Design review of a minibinder against an intein N-terminal splicing region

The target is the intein N-terminal splicing region from Anaeromicropila populeti, possibly a single domain of the full protein.

Target sequence: MNGGCFVAGTLVLTEDGQKPIEEVKAGDIVQSENPETGEKACKKVVRTFVHMKDELIHVWIAGEEIITTREHPFYVEGEGFVGADDLQRGDRVRLECGKQALVEQVTVEKLTNMVKVYNFEVEDFHTYYDTSITIVYNDSITSYRSNTL

Starting binder sequence: MKITKKAYKSKNGKLEIGYLLELKGRYYLIYKSKKGKWRVIPENPEKFNQKLQILAYFIALEFVAKQ

Modelled complex:
Amino acid sequence: MNGGCFVAGTLVLTEDGQKPIEEVKAGDIVQSENPETGEKACKKVVRTFVHMKDELIHVWIAGEEIITTREHPFYVEGEGFVGADDLQRGDRVRLECGKQALVEQVTVEKLTNMVKVYNFEVEDFHTYYDTSITIVYNDSITSYRSNTL
Amino acid sequence: MKITKKAYKSKNGKLEIGYLLELKGRYYLIYKSKKGKWRVIPENPEKFNQKLQILAYFIALEFVAKQ
């Protein structure tokens, strides 16, 4: 399963600021969070992954477009975690900052040529921050990834 | 971590079969939407831990893909 991968241009929060995910290499240092305790620390990228996808999900939240994969999780109030391919207009999603945003539109893009999507493994905590998304309240949607799945 | 079958009542009022995931002392219902897609809702949303719940989501997806 290729869940939780991102397209090129997705920004990752490193120790020195933001970096496109396709430029992340083993040995890079990223900001991370222990998903069990909430402890935050900078951690090393162990290895990177590239997958090929023939479908992208376009999600519009508060006038911003999020381009992601089928399995990308959104927390929908009253429904729990919902993959991007199961998200619908009118869903109220919870952001990392604790605020909520309304899903305005969801479209599926079928691709005639596969595109690369990226992920990487982070030591110890196995998570990183995605900062490529801007929300109406100037907050970013930040997702955590465990690449030990 | 434990995953067991769990009967739940869908929004139509019908009894459906999903799964109960226990992860780090928290419980998550793995259930299907009307589109047949798997979803993961924490049993106690007041104990919200987004990072652990995202891990639970991916564990759940991997599990149902093998069923």

All structures and binding outcomes described here are computational predictions, and none comes from an assay.

The first step is S33A, which is predicted to bind worse than the starting design, the initial template. Ser33 sits on the binder's third strand and hydrogen bonds to the target's Asp86. Alanine is nearly the same size but has no hydroxyl to offer the carboxylate, and the variant cannot be placed on the target with confidence. Losing that bond is the likely cost, though without a reliable model of the complex this remains an inference. The template keeps its serine.

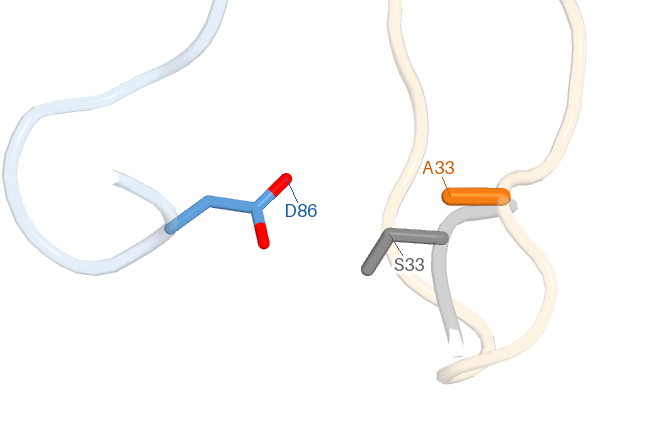
S33A beside the target's Asp86, with the old side chain in gray, the new one in orange and the target's residues in blue. Each close-up shows one of several predicted models, with close polar atoms joined by dashes; the description keeps to bonds found in a majority of the models.

Next comes I41V, and the variant is predicted to bind far worse. Ile41, on the binder's fourth strand, rests against the target's Glu79 and Gly80, right beside the backbone hydrogen bond that joins binder Val40 to target Phe81. Valine keeps the branched, nonpolar character and is only one carbon shorter, yet no dependable bound arrangement emerges. Glycine has no side chain to meet a partner halfway, so the reach of isoleucine may be needed to cover this surface. The swap is dropped.

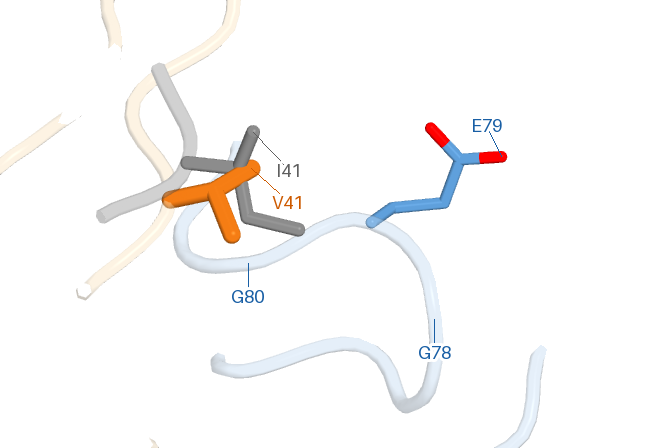
I41V with the target's Gly78, Glu79 and Gly80.

At the same position, I41N is also predicted to bind far worse than the template. Asparagine puts a polar amide where isoleucine lay against the target's Glu79 and Gly80, and again the binder's placement is uncertain. An amide is costly to shield from water unless it finds hydrogen bond partners. Taken with the valine result, this suggests that the site needs both the size and the nonpolar surface of isoleucine, which stays.

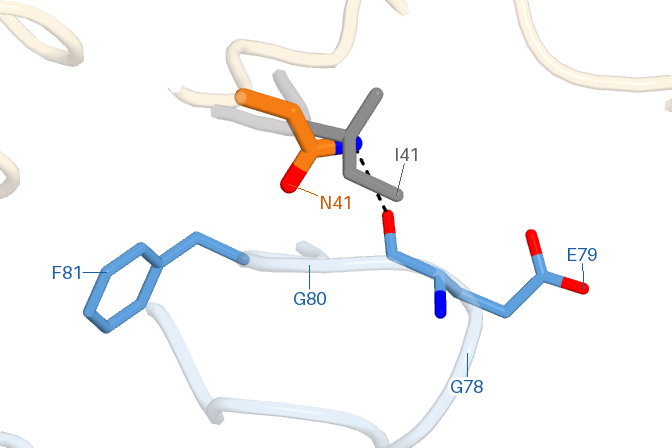
I41N with the target's strand around Glu79, Gly80 and Phe81.

With K11H, the binder is predicted to bind far worse. Lys11 reaches from a binder loop to form a salt bridge with the target's Glu79. Histidine is shorter, less flexible and mostly uncharged at neutral pH, so it is a poor substitute in an ion pair. The variant has no trustworthy model on the target, but the result is consistent with Glu79 needing a positive charge on a long side chain. Lysine is retained.

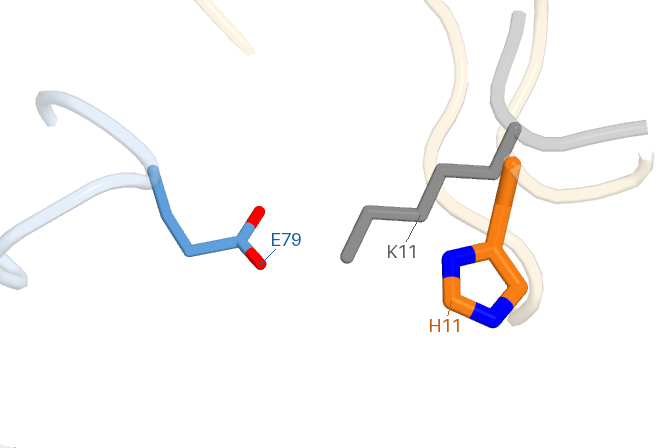
K11H near the target's Glu79.

The swap F48R gives a design that is predicted to bind far worse. Phe48 lies in the binder loop leading into the helix and only grazes the target's Arg94, and the variant finds no well-defined way to sit on the target. So slight a contact does not explain so large a loss. The new arginine might be repelled by Arg94, or the phenylalanine might help hold the binder's own loop in shape. The template is unchanged.

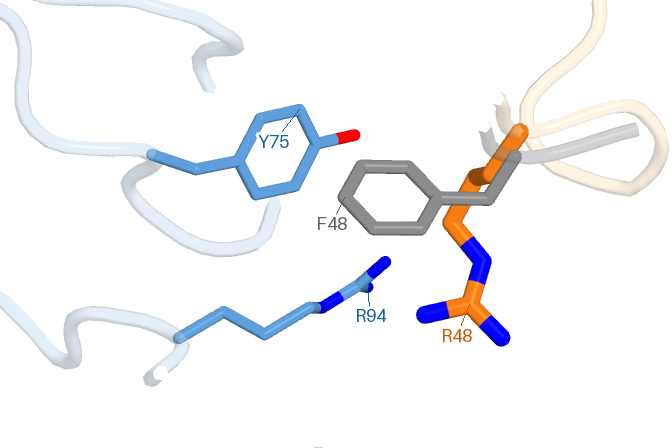
F48R laid onto the earlier design's pose, with the target's Tyr75 and Arg94.

Y57M is predicted to bind far worse as well. Tyr57, on the binder's helix, lies against the target's Pro73 and Phe81 while hydrogen bonding to the backbone of Glu71 and Gly83. Tyrosine suits such a site because it combines a flat ring for nonpolar neighbors with a hydroxyl for exposed backbone. Methionine is hydrophobic but has neither feature, and the modelled complex becomes unreliable. The swap is set aside, without showing whether the ring or the hydroxyl matters more.

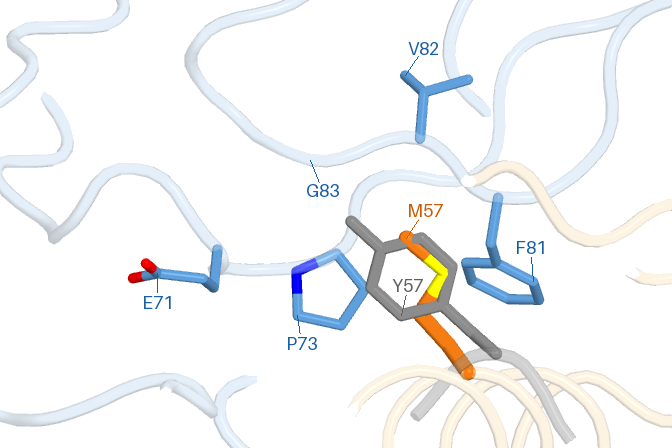
Y57M among the target's Glu71, Pro73, Phe81, Val82 and Gly83.

The next step, P45I, is predicted to bind about as well as the template. Pro45, in the binder loop after the fourth strand, only brushes the target's Tyr75, and isoleucine makes no lasting contact with the target. Little is given up and the larger side chain finds nothing new to hold, which probably accounts for the even result. Proline remains.

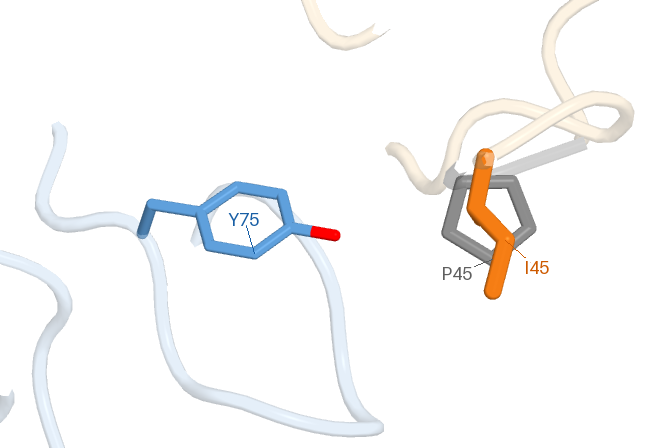
P45I near the target's Tyr75.

After Y31H, the design is predicted to bind far worse. Tyr31, on the binder's third strand, hydrogen bonds to both the side chain and the backbone of the target's Glu79. Histidine can also form hydrogen bonds, but its polar atoms sit closer to the main chain than the tyrosine hydroxyl does, and they may fall short. No convincing bound structure is obtained, and the swap is discarded. Like K11H, it points to Glu79 as a demanding part of the target.

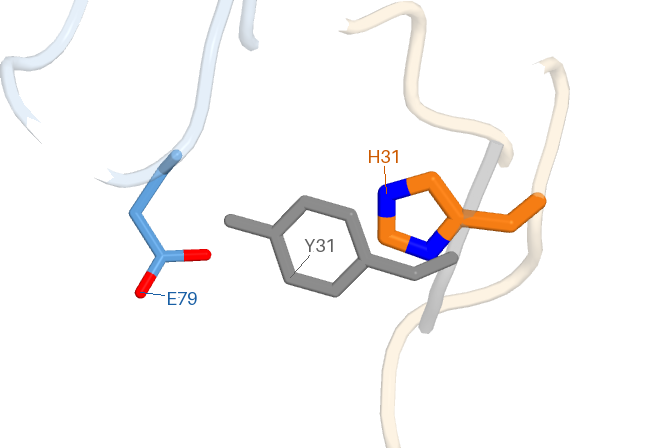
Y31H beside the target's Glu79.

N49P is predicted to bind far better than the template. Position 49 is in the binder loop just ahead of the helix, and both asparagine and proline make only light contact with the target's Pro35 and Glu36. The gains appear elsewhere: binder Pro42 now meets target Phe81, binder Pro45 settles against target Tyr75, and the binder's Met1 touches target Leu149. Proline restricts backbone rotation, so it plausibly holds the loop in a shape that seats the neighboring residues well. This variant becomes the template.

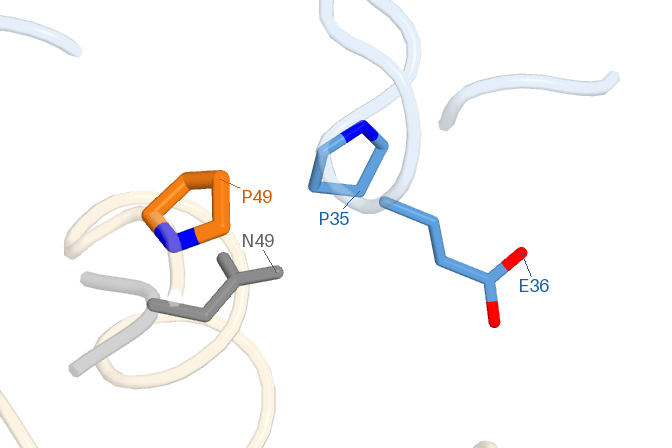
N49P next to the target's Pro35 and Glu36.

On the new template, E62S is predicted to bind about the same. Glu62, toward the far end of the binder's helix, skims the target's Met1, and serine lightly touches both that residue and target Leu149. Elsewhere, the binder's Met1 leaves target Leu149 and binder Leu55 leaves target Tyr144. Neither the glutamate's charge nor these contacts seem to contribute much here. The swap is not carried forward.

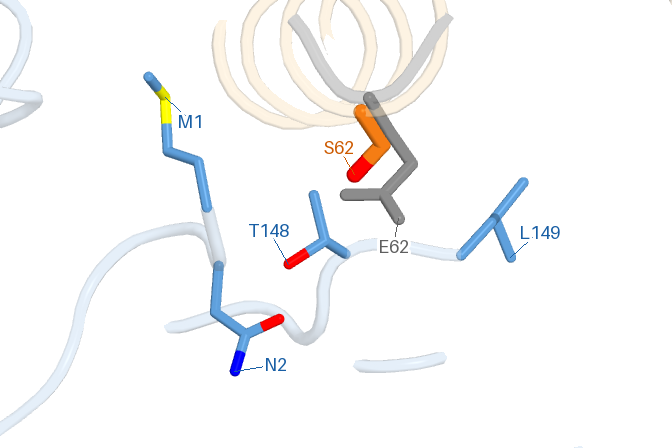
E62S with the target's Met1, Asn2, Thr148 and Leu149.

I59L likewise is predicted to bind neither better nor worse. Ile59, on the binder's helix, rests on Ser146 and Leu149 in the target's C-terminal tail, whereas leucine keeps no consistent hold on the target. The binder's Met1 also loses target Leu149, while binder Leu52 gains a backbone hydrogen bond with target Pro35. These changes may offset each other, or the tail may simply offer little to grip. The template keeps Ile59.

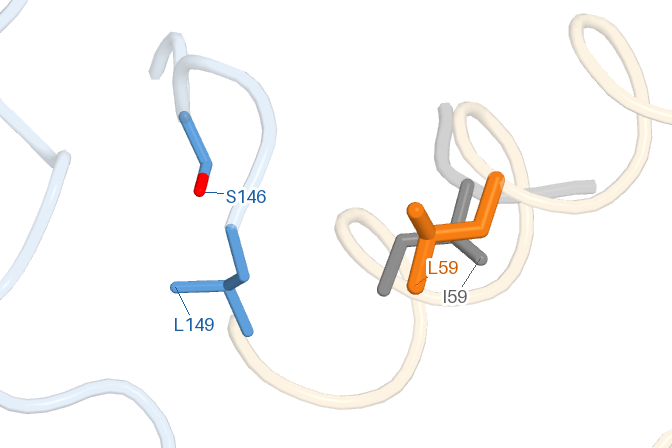
I59L near the target's Ser146 and Leu149.

Making the same substitution elsewhere on the helix, I54L, yields a binder predicted to bind far worse. In the template, Ile54 sits against the target's Phe81. Leucine keeps that contact and also reaches target Pro73 and Tyr144, but the binder's fourth strand loses ground. Val40 gives up its backbone hydrogen bond with target Phe81, Ile41 comes away from target Gly80, and Pro42 from target Tyr75. Leucine branches one carbon farther out than isoleucine, and that shape may push the binder out of its fit along the target's strand. Added contacts at one residue can evidently accompany a poorer interface overall, and the swap is rejected.

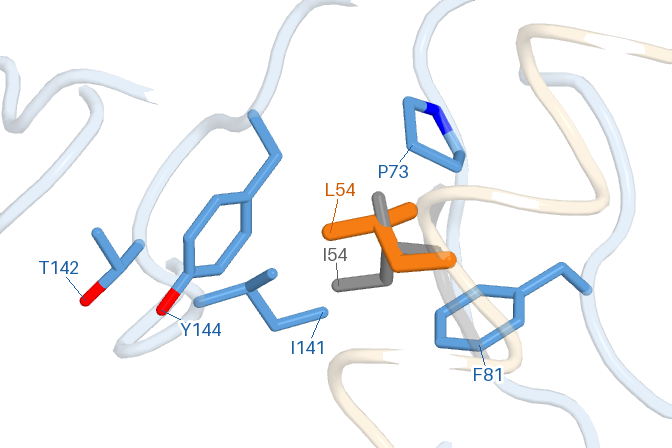
I54L among the target's Pro73, Phe81, Ile141, Thr142 and Tyr144.

For L55A, the design is predicted to bind much as the template does. Leu55, on the binder's helix, leans on the target's Tyr144, while the small alanine merely brushes target Ser146. The binder also loses the contacts of its Met1 with target Leu149 and its Leu52 with target Glu36, along with the hydrogen bond from its Tyr57 to the backbone of target Gly83. The contacts alone do not explain why all this costs so little, but a large side chain at 55 appears optional. The template stays as it is.

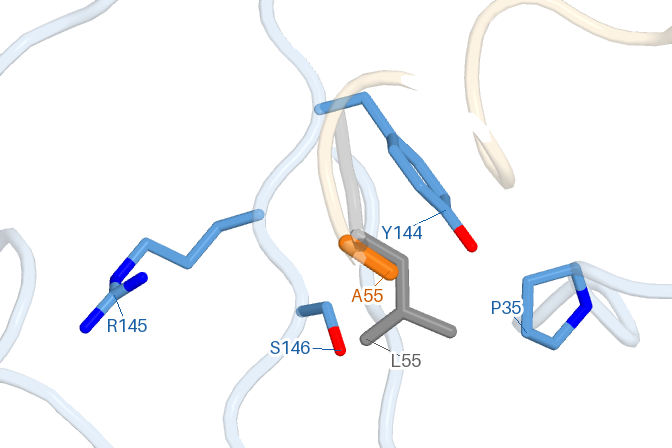
L55A with the target's Pro35, Tyr144, Arg145 and Ser146.

The step K35R is predicted to bind about equally well. Lys35, in the loop between the binder's third and fourth strands, forms a salt bridge with the target's Asp86. Arginine preserves the bridge, lies closely against Asp86 and adds a hydrogen bond to the backbone of target Asp85. The binder also shifts on the target, and its Phe58 reaches target Tyr137. Since the extra contacts bring no net gain, a positive charge of either kind may be enough for this acidic loop. Lysine is kept.

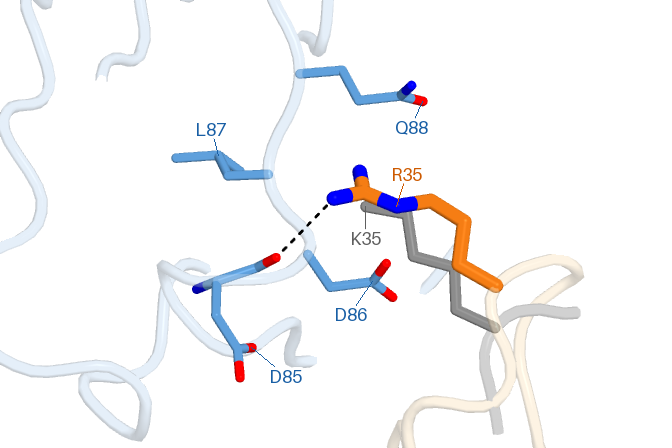
K35R along the target's Asp85, Asp86, Leu87 and Gln88.

K51A is predicted to bind better than the template. Lys51, near the start of the binder's helix, lies against the target's Glu33 and Pro35 and forms a salt bridge with Glu33. Alanine retains only the Pro35 contact. Binder Pro49 now fits against target Pro35 too, and binder Phe58 gains target Glu71, while the binder's Met1 and Leu52 lose target Leu149 and Glu36, respectively. The salt bridge may not have repaid the cost of confining a long, charged side chain, and a small residue that favors helices may let this end of the binder nestle against Pro35. The swap joins N49P in the template.

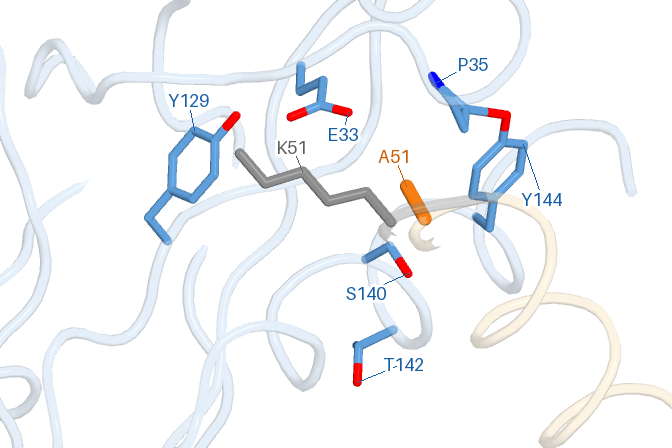
K51A with the target's Glu33, Pro35 and Tyr144 among the surrounding residues.

Against this template, F58A is predicted to bind worse. Phe58 extends from the binder's helix over the target's Met1, Gly3, Glu71 and Pro73. Alanine loses that whole patch and only grazes target Arg145, although binder Lys37 gains closer contact with target Asp85. A broad ring is well suited to covering glycine and proline, and leaving them uncovered is the probable cause of the loss. Phenylalanine stays.

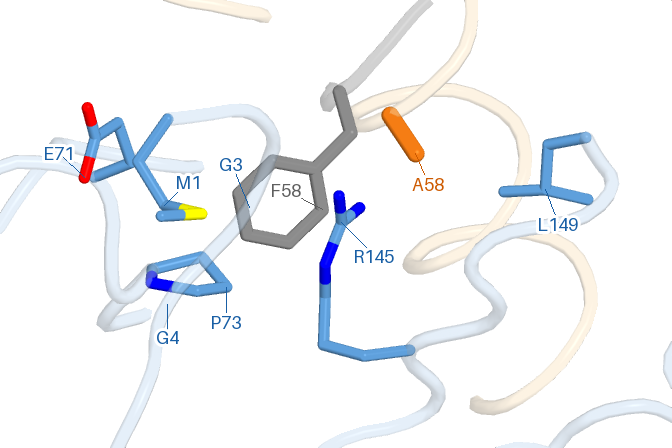
F58A with the target's Met1, Gly3, Glu71, Pro73 and Arg145.

With F58Y instead, the binder is predicted to bind on a par with the template. Tyrosine keeps the ring against the target's Gly3 and Pro73, trades target Met1 and Glu71 for Tyr137, and hydrogen bonds to the backbone of target Gly4. Binder Lys37 again gains target Asp85, while binder Pro49 loses its close fit to target Pro35. Together with the alanine result, this suggests that the ring does the useful work and that a hydroxyl is tolerated without net benefit. The swap is not adopted.

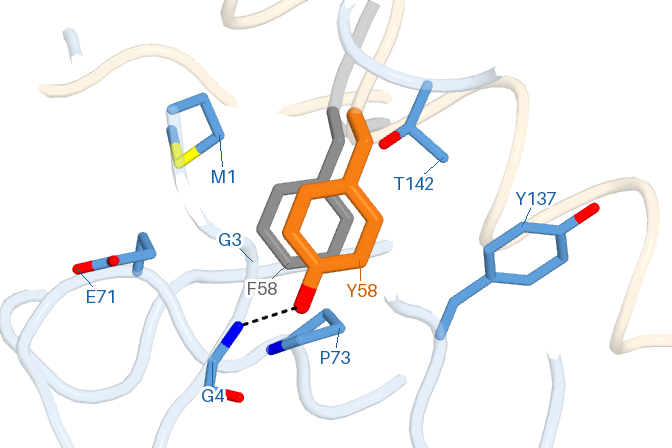
F58Y with the target's Gly3, Gly4, Pro73 and Tyr137 among its neighbors.

The best design overall carries N49P/K51A. It is predicted to bind far better than the starting design, and its interface is modelled with confidence.

Final binder sequence: MKITKKAYKSKNGKLEIGYLLELKGRYYLIYKSKKGKWRVIPENPEKFPQALQILAYFIALEFVAKQ

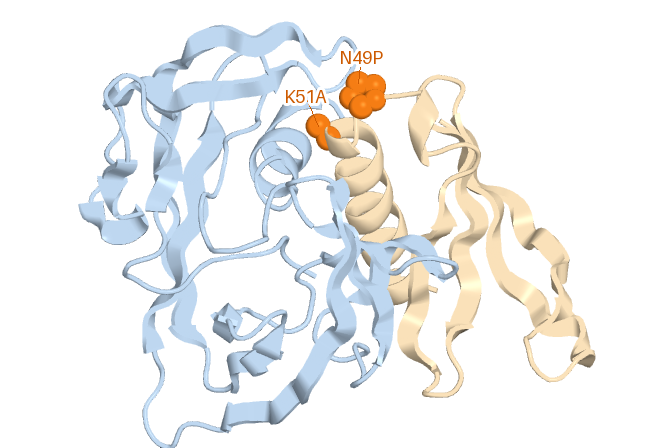
The whole final complex, with the target in pale blue, the binder in pale orange and the side chains changed by N49P/K51A as orange spheres.

For this target, the predictions favor a binder that fits closely along the strand from Glu79 to Phe81 and supplies polar partners to the acidic residues nearby. Target Glu79 is best served by the long, positive side chain of binder Lys11 and the reach of Tyr31, with histidine a poor replacement for either. Target Asp86 favors the hydroxyl of binder Ser33, and either lysine or arginine serves at binder position 35. Binder Lys37 and Arg39 also form salt bridges in this acidic region, and Lys24 pairs with target Glu36, though none of these was varied. The backbone bond from binder Val40 to target Phe81 appears worth protecting, with isoleucine at 41 preferred over valine or asparagine.

Over the target's Pro73 and Phe81, the predictions favor isoleucine rather than leucine at binder position 54, tyrosine rather than methionine at 57, and an aromatic ring at 58. Near target Pro35 they favor compact residues, a rigid proline at 49 and a small alanine at 51, even at the price of the salt bridge to target Glu33. Arginine in place of binder Phe48 is best avoided, despite how little that residue touches the target. Binder positions 45, 55, 59 and 62 each tolerate the one swap tried, so they seem to offer more freedom than the residues that hold the target's Glu79, Phe81 and Pro73.